The target is a nuclear transport factor 2 family protein from Rothia.

Target sequence: MTPDQKLATRFEELIGYIGENNQHLIIEFLTGDFQLTLPNGAVKTAQEWIDDLDEDLFDLDEATLEDIATTAAEETGSATAQVQLVGTAYEQDVTGPHRFEATFTWTFSDWFIKSLKIIRV

The binder is a helical minibinder of 92 residues.

Starting sequence: SENETEEERRNRDQHRARKFLFNMQRKLLDAASRVASASEEELLALRAEMEGVLRELEERSPEPGFDKLRQRVVRRLQAHAREVLEMIARAL

This is the structural model for those sequences.
């Protein structure tokens, strides 16, 4: 599997875990400097998101991947996806179409996520 | 009830294990990114840090909260720490 093909697979896996609200699998993707940008523009660090997942403040019922594009460079990668969400994040209904935008770093022959931006479309 | 109390304790143990494993992952990724440009002094410090990571993974892995999935993560992180130590050895 090429690094570019592996990037698409890793992003698809992450989106699936987010839709299943599987916090312990989500955590294994994160870099130490990871940042999440929410639809309302709020930014969370990895540690903040981990705590919020443990408190069910980020609580999706479903994330359905509809489109994905990736670009892999030597040690960095980027990805975008169209994702249909069902659920609640921070007491707001986020059900509907979104655009996920992510950046990654390649270490230990694997992709780790540095940023995820979730944009309501 | 007893089920709620045990569930609460299990959840706290798993939470601590997840945070510990995330912290170990963070140290490994940071160290790996720094080896190529590290001075001899920094390489020796990174070596000591990675040896510490291996010790902590070994010591903490029998604790409550480290189920079968987390034991697999421990083994993966130990392998990554050994990879960083090999990178450091080649740079020294």
């Amino acid at each position: 599997m090429t690094p570019d093909q592996k990037l698409a697979t890793r992003f698809e896996e992450l989106i699936g875990y987010i839709g299943e609200n599987n916090q312990h699998l989500i955590i294994e993707f994160l870099t130490g400097d990871f940042q999440l940008t929410l639809p309302n523009g709020a930014v969370k660090t990895a540690q903040e998101w981990i705590d919020d997942l443990d408190e069910d403040l980020f609580d999706l019922d479903e994330a359905t991947l509809e489109d994905i594009a990736t670009t892999a460079a030597e040690e960095t990668g980027s990805a975008t996806a169209q994702v249909q969400l069902v659920g609640t994040a921070y007491e707001q209904d986020v059900t509907g179409p979104h655009r996920f935008e992510a950046t990654f770093t390649w270490t230990f022959s694997d992709w780790f996520i540095k940023s995820l931006k979730i944009i309501r479309v | 009830s007893e089920n709620e109390t045990e569930e609460e304790r299990r959840n706290r143990d798993q939470h601590r294990a997840r945070k510990f494993l995330f912290n170990m992952q963070r140290k490994l990724l940071d160290a790996a990114s720094r080896v190529a440009s590290a001075s001899e002094e920094e390489l020796l410090a990174l070596r000591a840090e990675m040896e510490g990571v291996l010790r902590e993974l070994e010591e903490r892995s029998p604790e409550p909260g480290f189920d079968k999935l987390r034991q697999r993560v421990v083994r993966r992180l130990q392998a990554h720490a050994r990879e960083v130590l090999e990178m450091i050895a080649r740079a020294l």

The target's site combines nonpolar side chains, including Ile27, Ile50, Phe108 and Phe112, with acidic ones, including Glu28, Asp51 and Asp54. The binder faces it with helices 1 and 3. All structures and effects on binding here are computed, and none has been tested experimentally. Each candidate is compared with the template, the best design so far.

## Candidate 1

Only predicted gains in binding earn a place. Does F22V+R70N+H80L qualify?

Result: It doesn't; predicted binding falls sharply. In the template, binder Phe22 rests against target Ile27, Thr31, Ala46 and Ile50, while Arg70 grazes target His24 and His80 meets target Phe108. The candidate cannot be placed reliably, and no single substitution can be blamed.

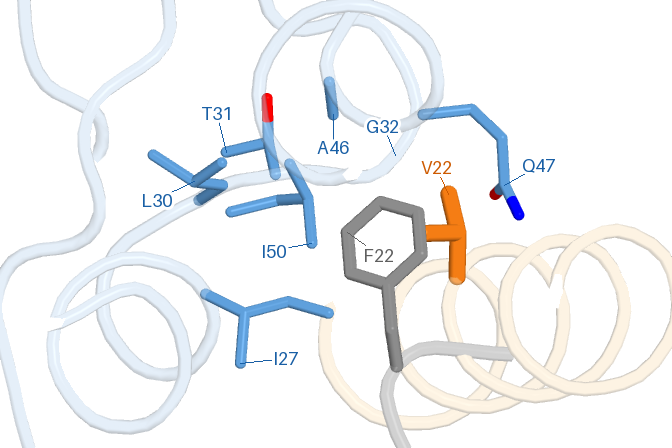
F22V near target Ile27 and Ile50, with the old side chain gray, the new one orange and target residues blue. In every panel, a dashed line is a polar contact in that particular model; a bond that most other predictions lack is treated as absent in the text.

## Candidate 2

Would Q25K be expected to raise or lower binding?

Result: Lower it, most likely by a lot. Binder Gln25, on helix 1, hydrogen-bonds to the backbone of target Leu30 and touches target Phe112. Lysine probably fits poorly where a neutral amide meets the backbone, though no dependable structure confirms this.

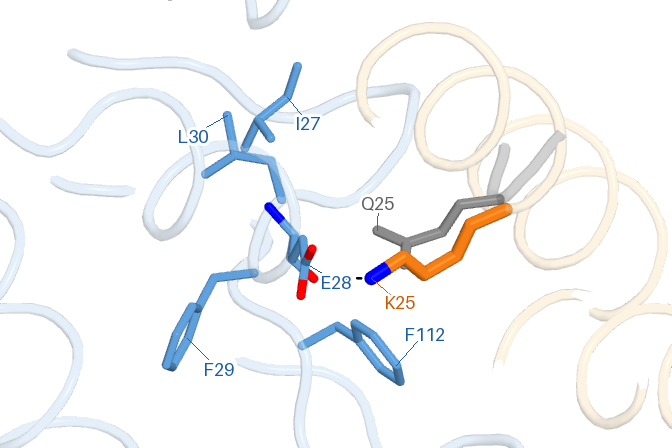
Q25K beside target Leu30 and Phe112.

## Candidate 3

Would L28E+L29S+E83S be worth keeping?

Result: No, modelled binding declines steeply. All three original binder residues touch target Phe108, and Leu29 also reaches target Thr107 and Phe112. The new arrangement is uncertain, but polar replacements for the leucines plausibly strip nonpolar cover from these rings.

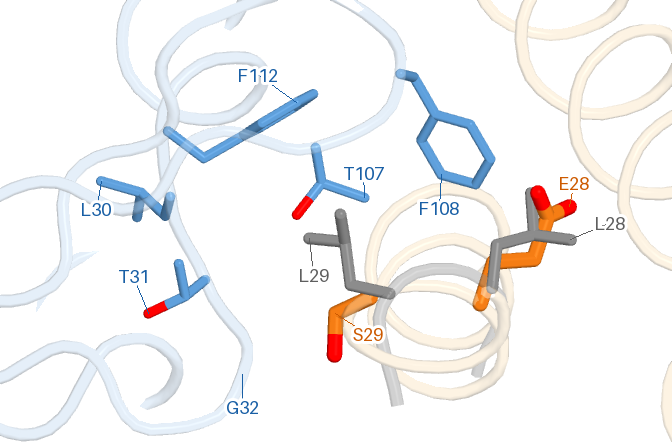
L28E+L29S laid onto the template's pose, near target Thr107, Phe108 and Phe112.

## Candidate 4

Does H15N+A32T raise, lower or preserve predicted binding?

Result: It lowers it. On helix 1, His15 hydrogen-bonds to target Asp54, and Ala32 lies against target Phe108. Asparagine may fall short of the acid, or threonine may crowd the ring; the candidate has no clear placement to tell us.

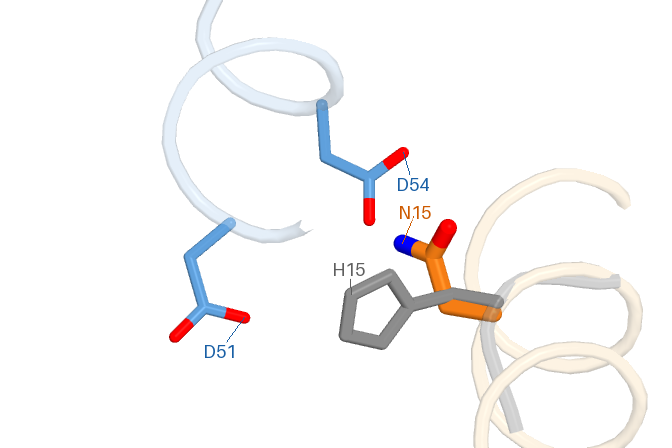
H15N overlaid on the template's pose, near target Asp51 and Asp54.

## Candidate 5

What is your verdict on H80D: help, hindrance or neither?

Result: A hindrance to predicted binding. Binder His80, on helix 3, leans on target Phe108. The new contacts are unresolved, but a carboxylate is probably a poor neighbour for a nonpolar ring.

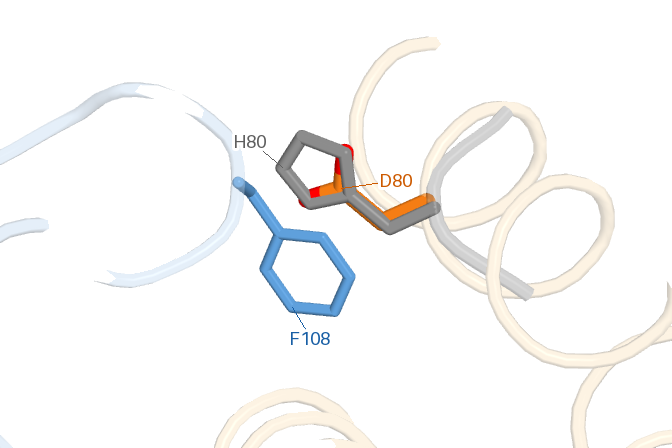
H80D beside target Phe108.

## Candidate 6

Is F22L+L29F+R76E favourable or unfavourable?

Result: Strongly unfavourable for computed binding. Binder Phe22 and Leu29 cover nonpolar target surface, and Arg76 forms a salt bridge with target Glu28. Reversing that charge could cause repulsion, but with simultaneous changes and no trustworthy pose, the cause stays open.

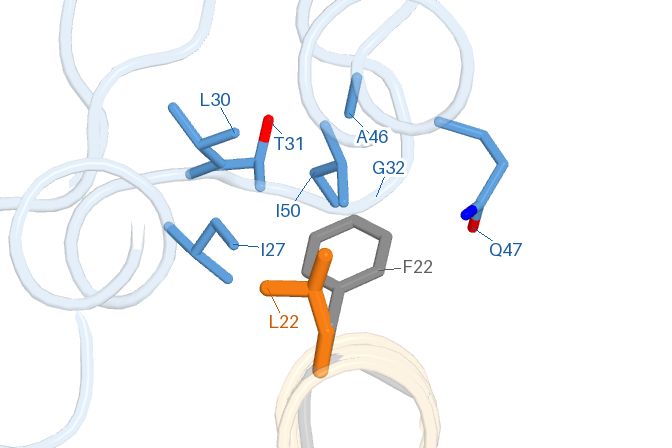
F22L laid onto the template's pose, near target Ile27 and Ile50.

## Candidate 7

Does R18D qualify as an improvement?

Result: It doesn't; predicted binding goes down. Binder Arg18 lies along target His24 and Ile27 and pairs with target Asp54. Aspartate cannot form that salt bridge, which may matter in this template, although the candidate's position is uncertain.

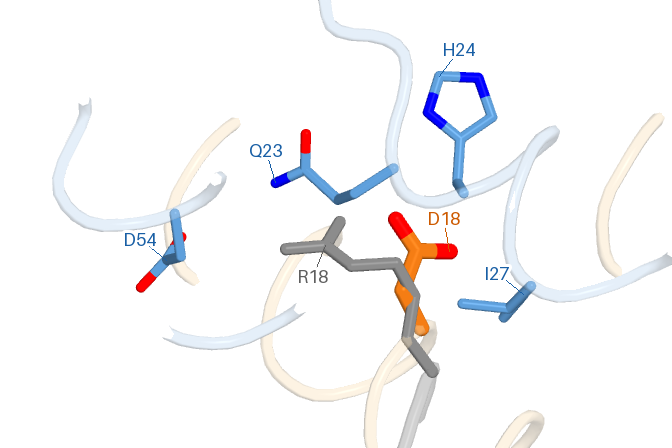
R18D near target His24, Ile27 and Asp54.

## Candidate 8

Should we expect N11R to raise or lower binding?

Result: Raise it, most likely. Binder Asn11, on helix 1, makes no lasting contact, whereas arginine just reaches target Asp54 and Asp56. A long, positive side chain plausibly suits this acidic patch. N11R enters the template.

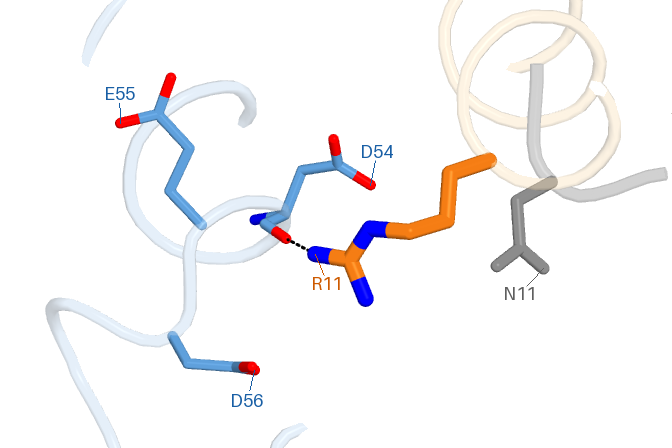
N11R near target Asp54, Glu55 and Asp56.

## Candidate 9

If adopted, would R18Y be worth keeping?

Result: Not especially; predicted binding barely changes. Tyrosine trades the salt bridge to target Asp54 for a hydrogen bond and adds contact with target His24 and Ile50, while binder Leu69 loses touch with His24. These changes may cancel out. The template keeps Arg18.

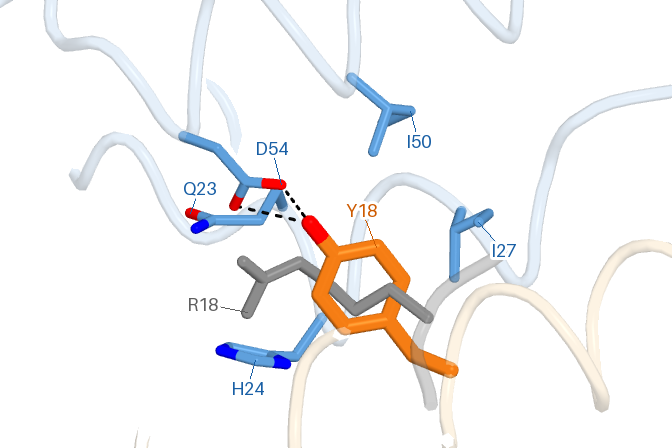
R18Y among target His24, Ile27, Ile50 and Asp54.

## Candidate 10

Does F22N+A32I+R70K raise, lower or preserve modelled binding?

Result: It lowers it greatly. Binder Phe22 spans the target surface around Leu30 and Ile50, Ala32 meets target Phe108, and Arg70 meets target His24. No reliable complex emerges; lost nonpolar contact at position 22 and crowding at 32 are both possible.

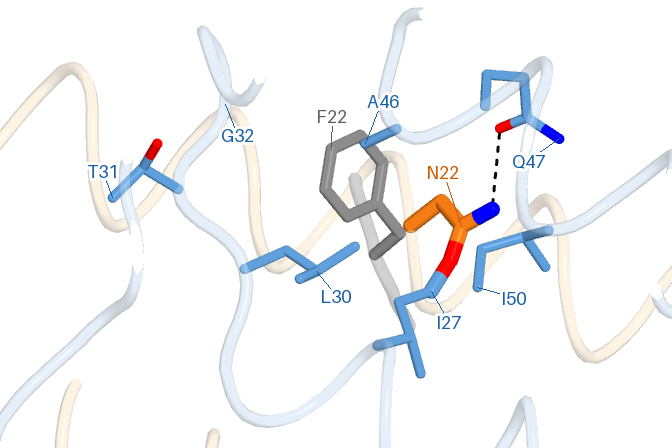
F22N near target Leu30, Ala46 and Ile50.

## Candidate 11

Is L29F+L69H a help, a hindrance or neither?

Result: A large help to predicted binding. Binder Phe29 keeps leucine's contacts with target Thr107, Phe108 and Phe112 and adds Thr31. On helix 3, position 69 shifts from target His24 to Leu25 and Glu28, with histidine making a hydrogen bond to Glu28 that leucine cannot.

Binder Lys19 also gains hydrogen bonding to target Gln47, while binder Gln25 and Arg70 lose contact with target Phe112 and His24, respectively. Neither substitution is tested alone here, and both enter the template.

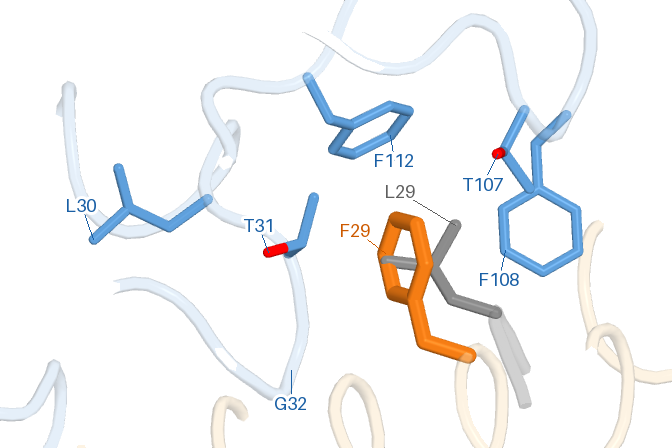
L29F among target Thr31, Thr107, Phe108 and Phe112.

## Candidate 12

Would you call R18D+R26A+F29L favourable or unfavourable?

Result: Favourable for computed binding. Binder Asp18 touches target Ile27 and gives up the salt bridge to target Asp54, which binder Arg11 now makes. Binder Ala26 only brushes target Gly32, where arginine rested, and Leu29 keeps phenylalanine's partners. Binder His15 trades its bond to Asp54 for contact with target Ile50, and binder Asn23 hydrogen-bonds to target Gln47 as Lys19 loses its backbone-mediated bonds there.

All three substitutions are carried forward. R18D alone is harmful in candidate 7, so Arg11 may be what makes it tolerable now.

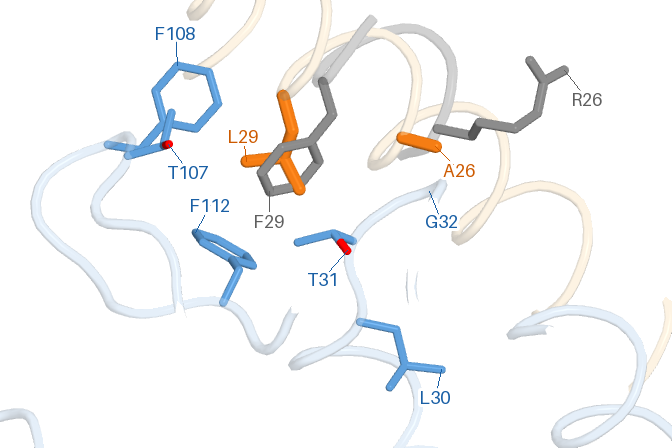
R26A+F29L near target Gly32, Phe108 and Phe112.

## Candidate 13

With room only for improvements, does V84M qualify?

Result: It doesn't; predicted binding is flat. Valine and methionine both touch target Phe108 from helix 3, so the extra length seems to add nothing. The template keeps Val84.

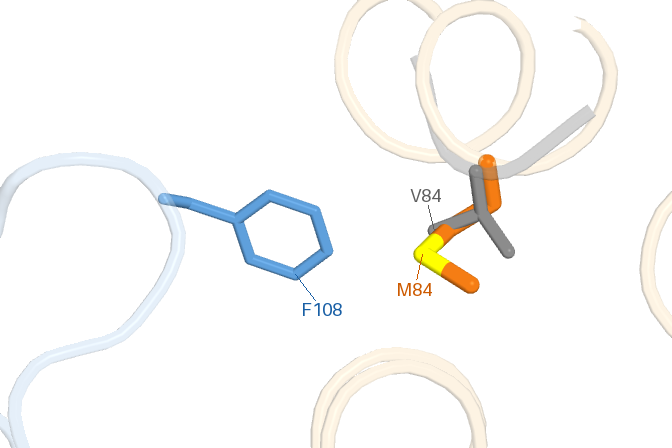
V84M beside target Phe108.

## Candidate 14

Would F22V+H80N be expected to raise or lower binding?

Result: Neither; it likely stays about the same. Binder Val22 retains only target Ile27 and Ile50 from phenylalanine's broad footprint, and Asn80 still meets target Phe108. Binder His15 and Asp18 gain hydrogen bonds to target Gln23, and the binder's Lys19 backbone replaces Asn23 in bonding to target Gln47. These may compensate for the missing ring. The template stands.

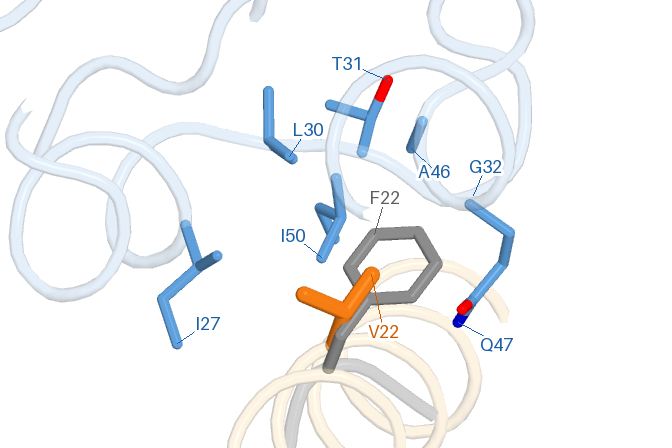
F22V near target Ile27, Gln47 and Ile50.

## Candidate 15

Would K19R be worth adopting?

Result: Not especially; modelled binding hardly moves. Either residue forms a salt bridge from helix 1 to target Asp51, suggesting that the shared charge is enough. The template keeps Lys19.

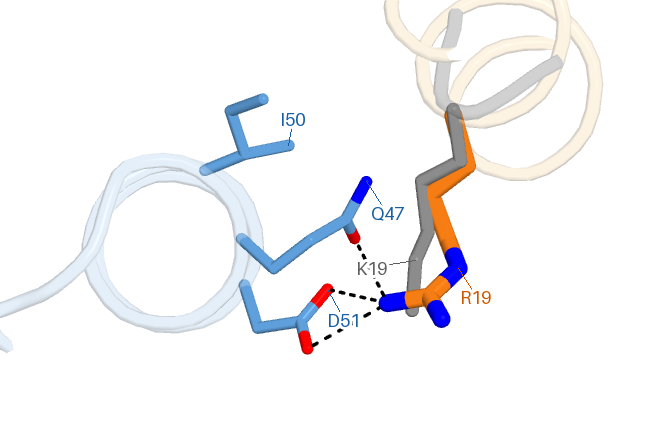
K19R near target Gln47 and Asp51.

## Candidate 16

Does A48E+H80Q raise, lower or preserve predicted binding?

Result: It preserves it. Binder position 48, on helix 2, has no stable target contact either way, and Gln80 meets target Phe108 as histidine does. Binder Val73 gains contact with target Glu28, while Gln25 loses target Phe112. The template is unchanged.

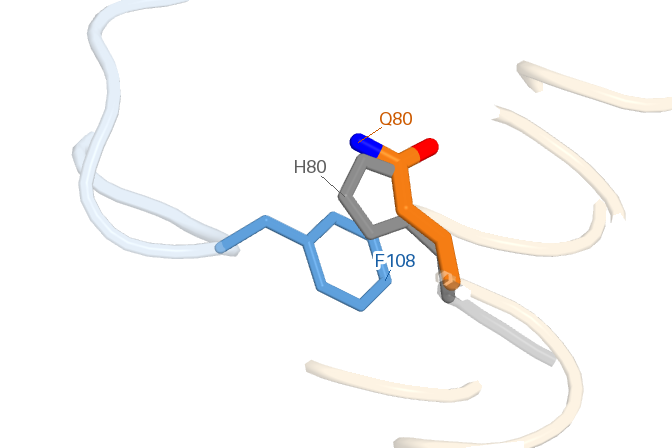
H80Q beside target Phe108.

## Candidate 17

What is your verdict on F22T+A26T: help, hindrance or neither?

Result: A severe hindrance to predicted binding. Binder Phe22 covers a broad patch that includes target Gly32, which binder Ala26 also skims. The candidate has no convincing placement. Threonine may be too small and polar at 22, and two β-branched residues may weaken helix 1.

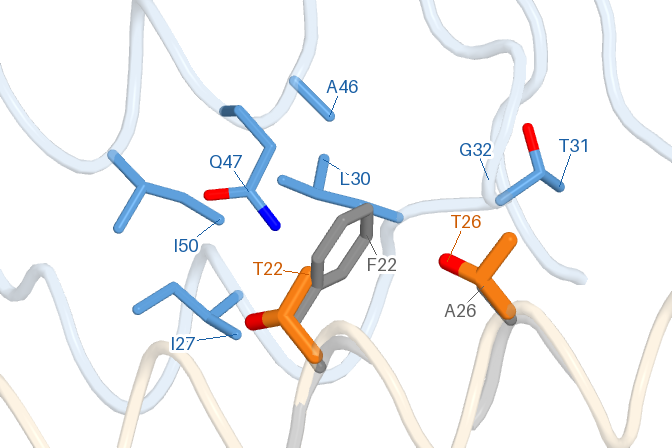
F22T+A26T overlaid on the template's pose, near target Ile27, Gly32 and Ile50.

## What the target wants

The best design is candidate 12, which differs from the start by N11R+R18D+R26A+L69H. It is predicted to bind far better, with a confidently modelled interface.

Final sequence: SENETEEERRRRDQHRADKFLFNMQAKLLDAASRVASASEEELLALRAEMEGVLRELEERSPEPGFDKHRQRVVRRLQAHAREVLEMIARAL

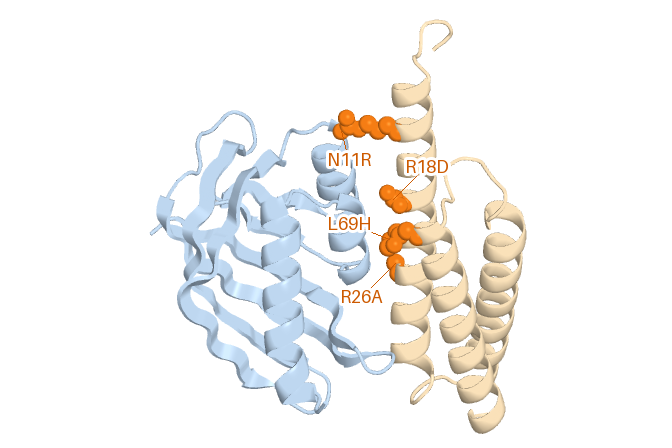
The whole final complex, with the target pale blue, the binder pale orange and side chains that differ from the start as orange spheres.

The predictions favour a nonpolar centre on binder helix 1: Phe22 against target Ile27 and Ile50, and Leu28, Leu29 and Ala32 around target Phe108. Phenylalanine at 29 and valine at 22 are each tolerated in one combination but also appear in a much poorer one. Binder Gln25 supplies a neutral amide for the target's backbone. On helix 3, position 80 accepts histidine or, in the combinations tried, a neutral amide, and 84 accepts valine or methionine.

Around this centre, the predictions favour partners for the target's acids: binder Arg11 for Asp54 and Asp56, lysine or arginine at 19 for Asp51, and binder His69 and Arg76 for Glu28. Of these, only Arg11 is shown to help by a single substitution.

They disfavour binder lysine at 25, aspartate at 80, and aspartate at 18 when no other residue forms a salt bridge to target Asp54. Combinations that put polar residues at binder position 22, or at 28 and 29, or that reverse the charge at 76, also fare poorly.